Interviewer: The target is an ACT domain-containing protein from the Sinorhizobium/Ensifer group.

Its sequence is: MRYTVESDDLENILSRLLDVMRRLGVSVSKLAVEVDGGQARLDIDVSSASHAVSNTLRERIAQIAGTQPAQDLEHGGCAAVS

The starting minibinder is: SIIIEDEIENGEEHSATLKEMLELLAEIPPSSRPITREIRLRSKDEKYVLFVYVRREGSKKYVEITIKREEELNQ

A model of the two together, with the target as the first chain:
């Protein structure tokens, strides 16, 4: 999963990741971060990721203000188009 | 290795740990070698080990964190 986030939100993301790992029994996660100025590009990889685990994590991270999924293909709320 | 124990009772206290790791590694001069650290973190009743890898390219920092539950290491 790939995200573009504000640099100040990295701690919130780590907190959410640890909470998901605890609740869903995930044993290993990888977090790759590229920090450039006030923005960070974030790749999260969960080694035993079922679709359910990945979706739960995605939803939890999306609740953090200022977080933008890398796959945001919409321009501010247009109808879903590929 | 550096071991930092930080309790994450409400899910927000470990934020200082990530920032502290980045700041600590940023004080190291630019070099050809990446930097690695092993950090222990406690969240409620769970213990985690973070394997942190940091390298710098100009003004950019690349941080890779592998997070494992400590009990997985003892199997």
């Amino acid at each position: 999963m790939r995200y573009t986030v504000e640099s100040d939100d990295l701690e919130n993301i780590l907190s959410r990741l640890l909470d998901v790992m605890r609740r869903l029994g995930v044993s290993v996660s990888k977090l790759a971060v590229e920090v450039d100025g006030g923005q960070a590009r974030l790749d999260i990889d969960v080694s035993s990721a079922s679709h359910a685990v990945s979706n739960t994590l995605r939803e939890r991270i999306a609740q953090i203000a200022g977080t933008q999924p890398a796959q945001d293909l919409e321009h501010g709320g247009c109808a879903a188009v590929s | 290795s550096i071991i930092i124990e930080d309790e994450i009772e409400n899910g927000e206290e470990h934020s200082a740990t990530l920032k502290e790791m980045l700041e600590l590694l940023a004080e190291i001069p630019p070099s050809s070698r990446p930097i690695t650290r092993e950090i222990r973190l406690r969240s409620k009743d769970e213990k985690y080990v973070l394997f942190v890898y940091v390298r710098r390219e100009g003004s950019k920092k690349y941080v890779e964190i592998t997070i494992k539950r400590e009990e997985e290491l003892n199997q």

How does the binder sit?

Designer: All structures and binding effects here are computed, and confirming them would take experiments. The binder's fourth strand pairs with a target strand: binder K61, V63, I65, I67 and R69 make backbone hydrogen bonds with target V35, V33, L31, S29 and S27, respectively. Alongside, the binder's first helix meets a target helix. This design is our first template, the running best on which mutations are made.

Interviewer: What does L to K at position 18 do?

Designer: Binder L18, in the first helix, rests against target L10. Predicted affinity decreases sharply. The variant has no reliable placement, possibly because a charged side chain suits this nonpolar patch poorly.

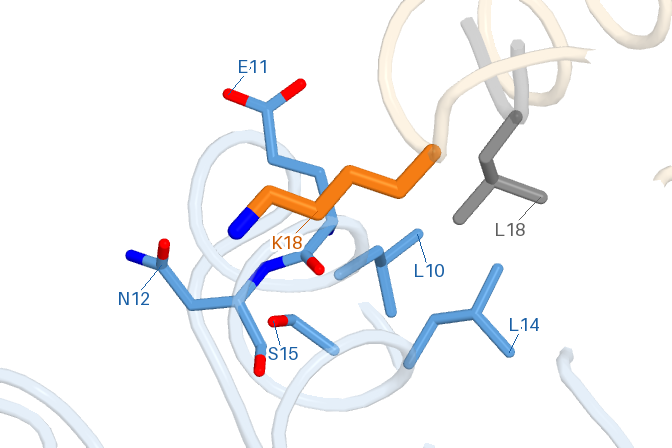
L to K at position 18, overlaid on the template's pose, with the old side chain gray, the new one orange, and target L10, E11, L14 and S15 blue. Dashes in these pictures mark polar contacts in a single prediction; the description keeps to bonds found in a majority of the models.

Interviewer: And Y to E at position 48?

Designer: Binder Y48, on the third strand, contacts target M21. There is a large decrease in predicted affinity. The new contacts are uncertain, but glutamate probably cannot replace an aromatic ring against methionine.

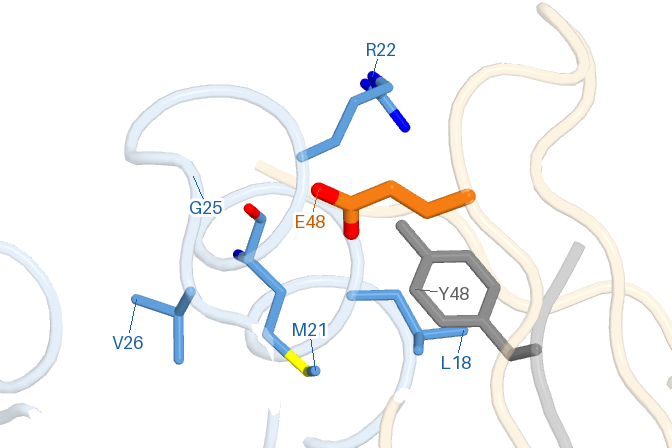
Y to E at position 48, overlaid on the template's pose, near target L18, M21 and R22.

Interviewer: What about T to D at position 66?

Designer: Binder T66, on the pairing strand, touches target K30. Predicted affinity decreases, and no dependable pose emerges. Aspartate might attract lysine, but its poor fit to strand structure may matter more.

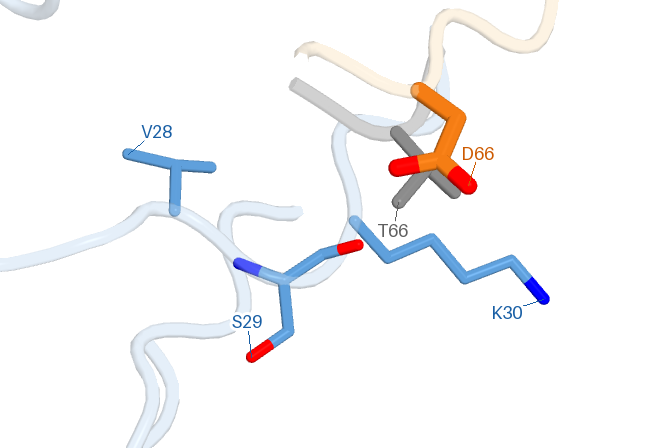
T to D at position 66, beside target V28, S29 and K30.

Interviewer: How does K to W at position 44 fare?

Designer: Binder K44 sits in a loop against target R22, close to a like charge. With tryptophan, predicted affinity decreases. The binding arrangement is unclear; perhaps the ring's bulk costs more than removing the repulsion gains.

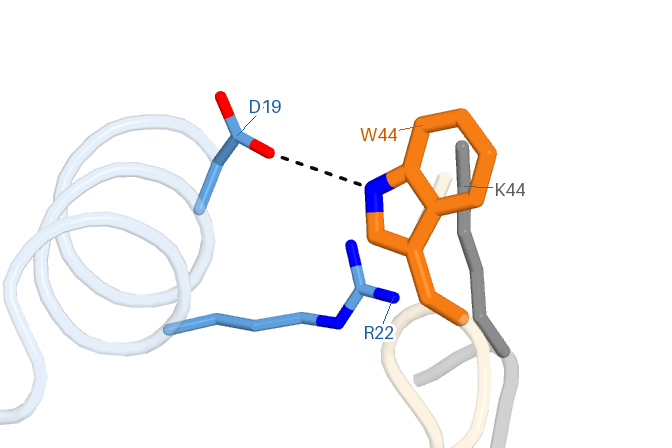
K to W at position 44, with target D19 and R22.

Interviewer: And S to E at position 15?

Designer: Binder S15, in the first helix, meets target E11. This mutation decreases predicted affinity. Its contacts cannot be assigned with confidence, though repulsion between the glutamates is plausible.

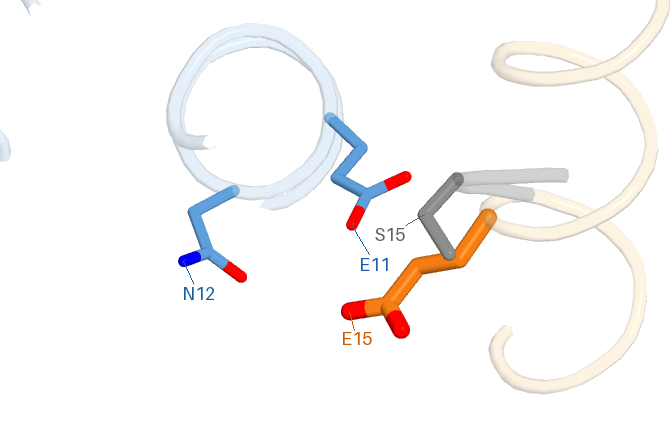
S to E at position 15, overlaid on the template's pose, near target E11 and N12.

Interviewer: What happens with Y to A at position 62?

Designer: Binder Y62 lies against target E34 across the paired strands. Predicted affinity decreases, leaving the pose uncertain. Alanine likely offers too little surface to replace the ring.

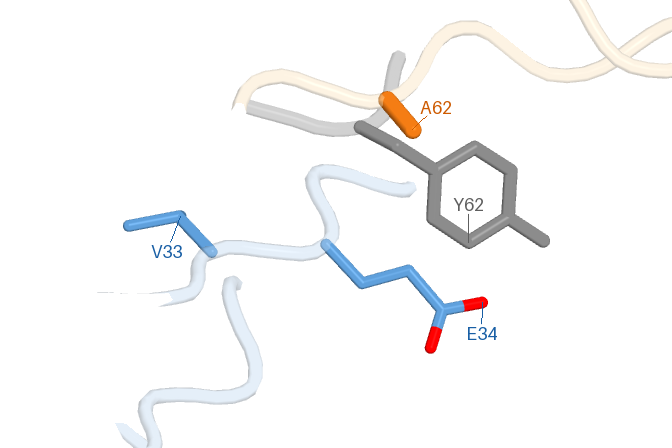
Y to A at position 62, overlaid on the template's pose, beside target V33 and E34.

Interviewer: And I to V at position 67?

Designer: Besides its backbone bond, binder I67 contacts target L18 and M21. The result is a decrease in predicted affinity. No placement is trustworthy, but the shorter valine may fill this space less well.

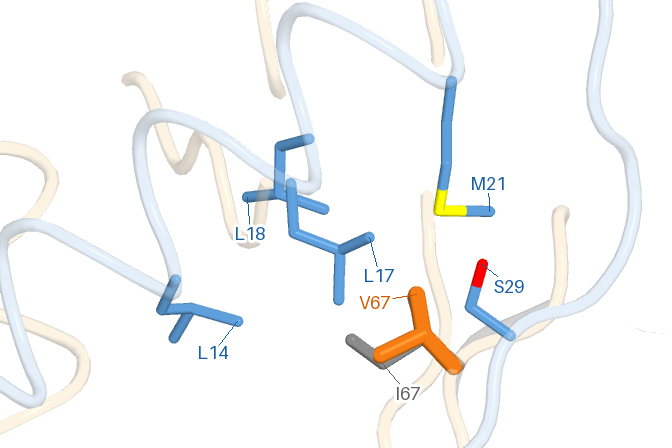
I to V at position 67, overlaid on the template's pose, near target L18, M21 and S29.

Interviewer: What about I to Y at position 65?

Designer: Binder I65 nestles against target L31, its backbone partner. Predicted affinity decreases greatly, with no settled pose. Tyrosine may be too bulky for the middle of the paired strands.

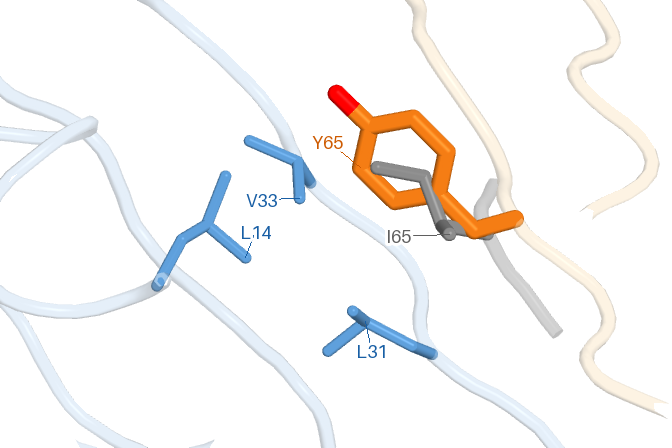
I to Y at position 65, with target L14, L31 and V33.

Interviewer: What does T to I at position 17 do?

Designer: Binder T17, in the first helix, has no consistent target contact. Predicted affinity increases greatly, and this variant becomes the template.

I17 only grazes target L18, V28 and L31, but the pose shifts. Binder H14 gains contacts with target M21 and R22 and a hydrogen bond to the backbone of target V26. Binder K44 is no longer close to the like charge of target R22. In exchange, binder I65 loses its packing against target L31, and binder E72 its hydrogen bond to target S27. A nonpolar side chain probably helps the helix settle on this hydrophobic surface, with much of the benefit arising indirectly.

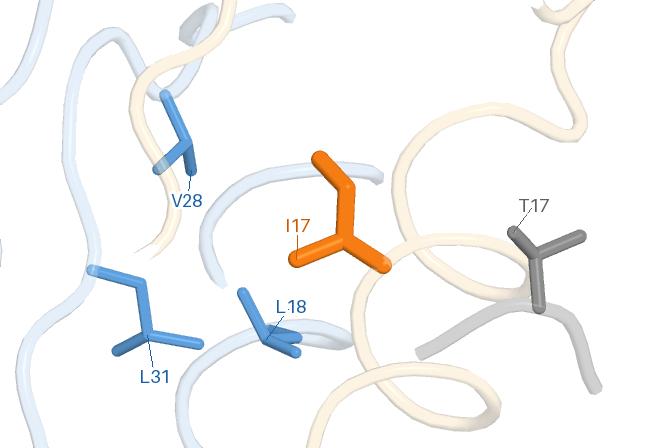
T to I at position 17, with the old binder overlaid on the new pose, near target L18, V28 and L31.

Interviewer: And H to E at position 14?

Designer: Binder H14 now lies against target L18, M21 and R22 and bonds to the V26 backbone. Predicted affinity decreases. Glutamate keeps the contacts with target L18 and R22 but loses M21 and the hydrogen bond. Those losses apparently outweigh a new salt bridge between binder E64 and target K30.

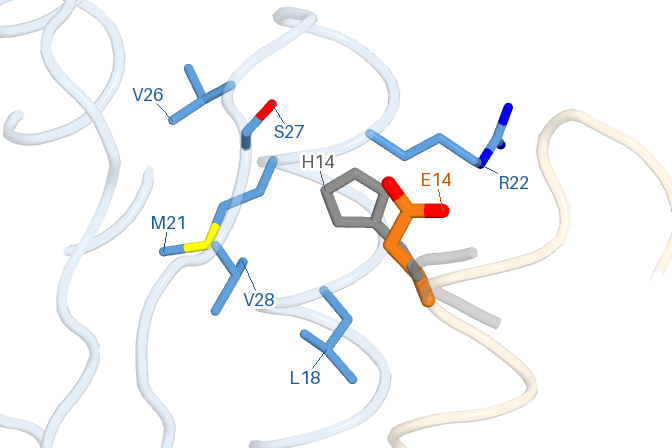
H to E at position 14, with target L18, M21, R22 and V26.

Interviewer: How about V to I at position 63?

Designer: Binder V63 pairs through its backbone with target V33. Here predicted affinity decreases steeply. That bond survives, and binder E64 gains a salt bridge to target K30. However, binder H14 loses target M21 and its bond to V26, while binder L18 loses target L18. The extra bulk may push the helix out of place.

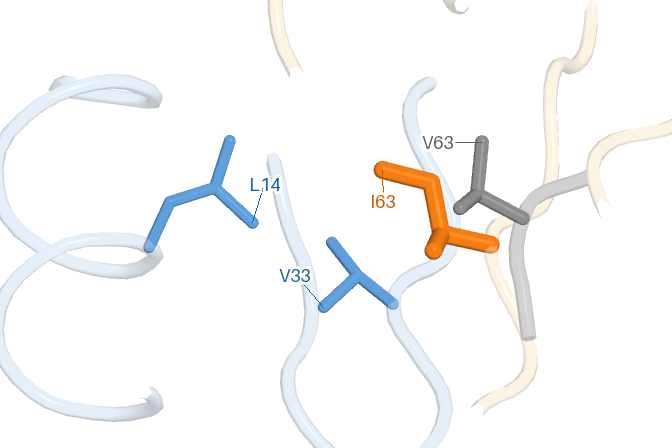
V to I at position 63, with the old binder overlaid on the new pose, near target L14 and V33.

Interviewer: And S to H at position 59?

Designer: Binder S59, in a loop, lightly brushes target V35 and D36. Predicted affinity is essentially unchanged, so the template stays. Histidine skims those residues and target G37, probably too lightly to matter.

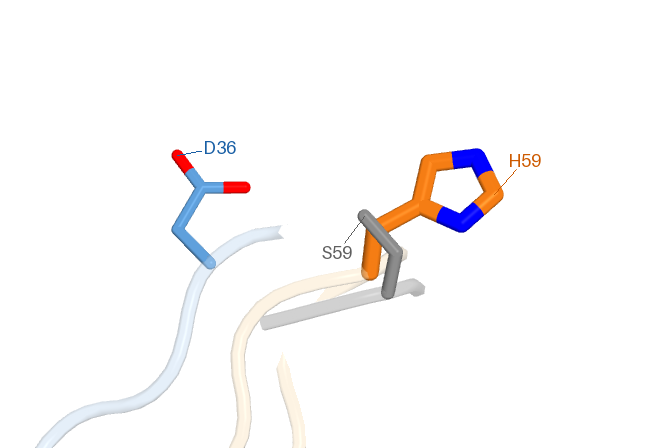
S to H at position 59, beside target D36.

Interviewer: What happens with H to F at position 14?

Designer: The template's histidine touches target L18, M21 and R22 and bonds to V26. Phenylalanine decreases predicted affinity. It keeps that packing and adds target V28, but its ring cannot make the hydrogen bond. Glutamate also loses this bond, suggesting that it is part of histidine's advantage.

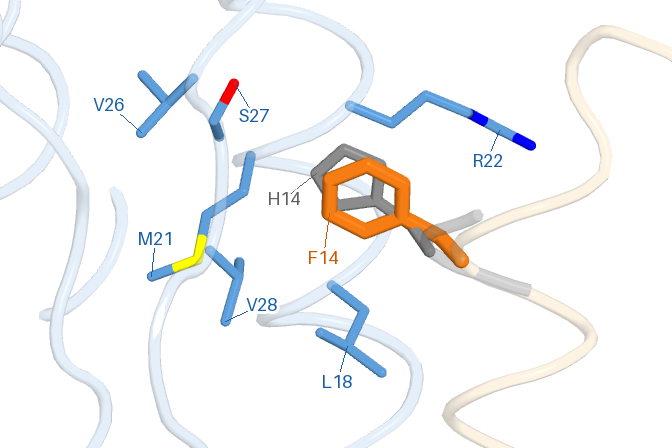
H to F at position 14, with target L18, M21, R22, V26 and V28.

Interviewer: And L to G at position 18?

Designer: In the current pose, binder L18 sits against target L14, S15 and L18. The decrease in predicted affinity is large. Glycine makes only faint contact with target L14 and S15, and may also loosen the helix. Together with the lysine result, this suggests a need for nonpolar bulk.

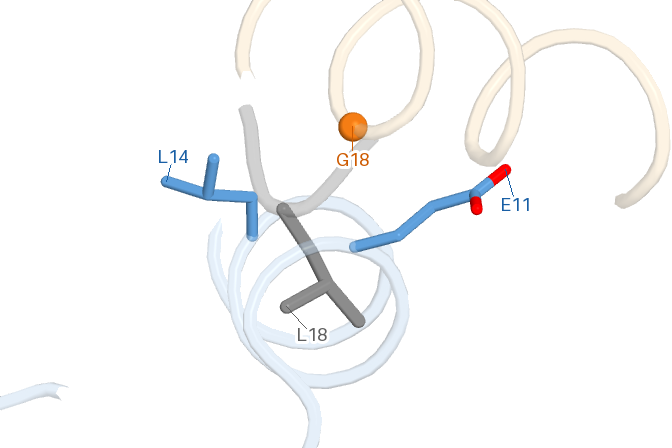
L to G at position 18, with the old binder overlaid on the new pose, near target E11 and L14.

Interviewer: What about I to Y at position 67?

Designer: Binder I67 now contacts target V28, S29 and K30. Predicted affinity decreases. Tyrosine retains the backbone bond to target S29 but packs against V28 alone. Elsewhere, binder H14 gains target V28 and binder L25 gains target L10. Since valine also falls short on the earlier template, isoleucine's size and shape seem to fit better than either.

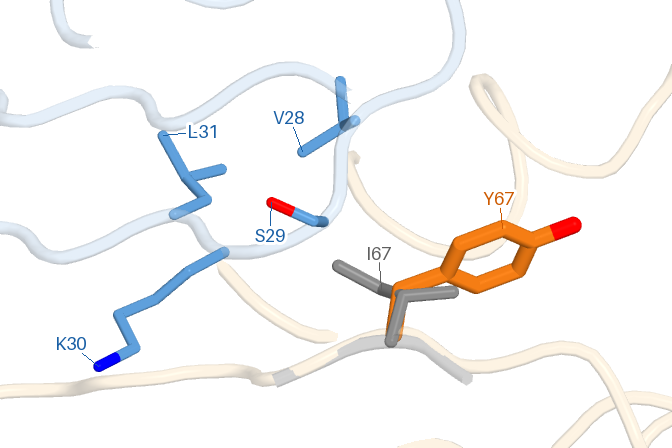
I to Y at position 67, beside target V28, S29, K30 and L31.

Interviewer: And D to K at position 6?

Designer: Binder D6, on the first strand, makes no lasting target contact. Predicted affinity increases, and the mutation joins the template. Lysine has no consistent contact either, so contacts do not explain the gain. An effect on overall charge or the binder's fold is possible.

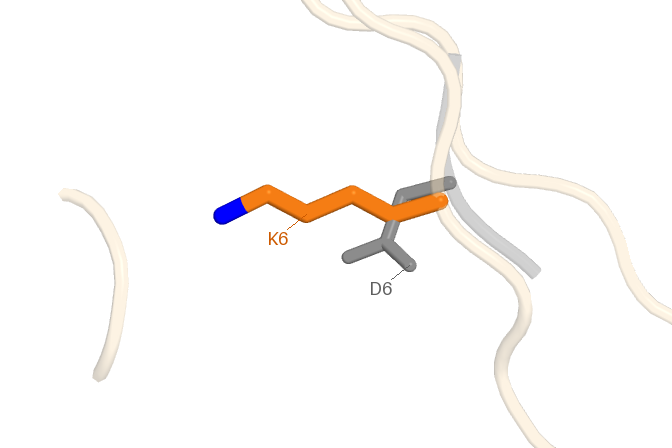
D to K at position 6, with no target residue close enough to show.

Interviewer: Which design is best overall?

Designer: The one carrying T to I at position 17 and D to K at position 6, with a large increase in predicted affinity over the start and a confidently modelled interface.

Its sequence is: SIIIEKEIENGEEHSAILKEMLELLAEIPPSSRPITREIRLRSKDEKYVLFVYVRREGSKKYVEITIKREEELNQ

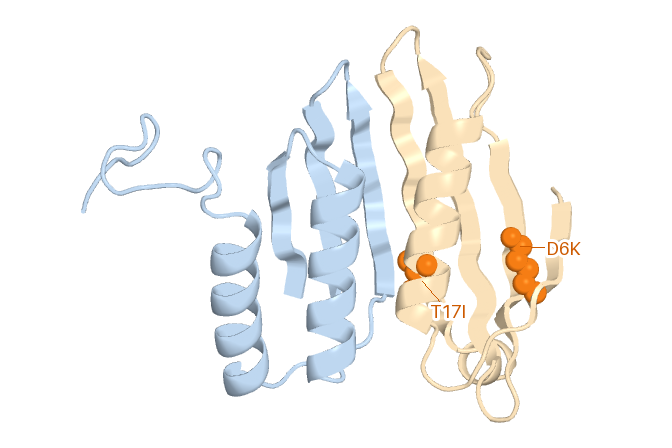
The whole final complex, with the target pale blue, the binder pale orange, and the changed side chains, K6 and I17, as orange spheres.

Interviewer: What does this target want from a binder?

Designer: The predictions favor a paired strand with a helix packed beside it. Binder K61, V63, I65 and I67 supply the backbone bonds. Along that strand, the preference is for tyrosine at 62 and beta-branched side chains of particular sizes: valine at 63, threonine at 66, and isoleucine at 65 and 67.

On the binder's helix, they favor nonpolar I17 and L18, with H14 both packing and bonding to the backbone of target V26. Binder M21, L22 and L25 extend that face, though no variant tests them. Elsewhere, lysine is favored at 6, as are Y48 and K44 in the starting design.

They argue against charge or glycine at binder position 18, acidic residues at 14, 15, 48 and 66, phenylalanine at 14, trimming 62 or 67, and extra bulk at 44, 63, 65 or 67.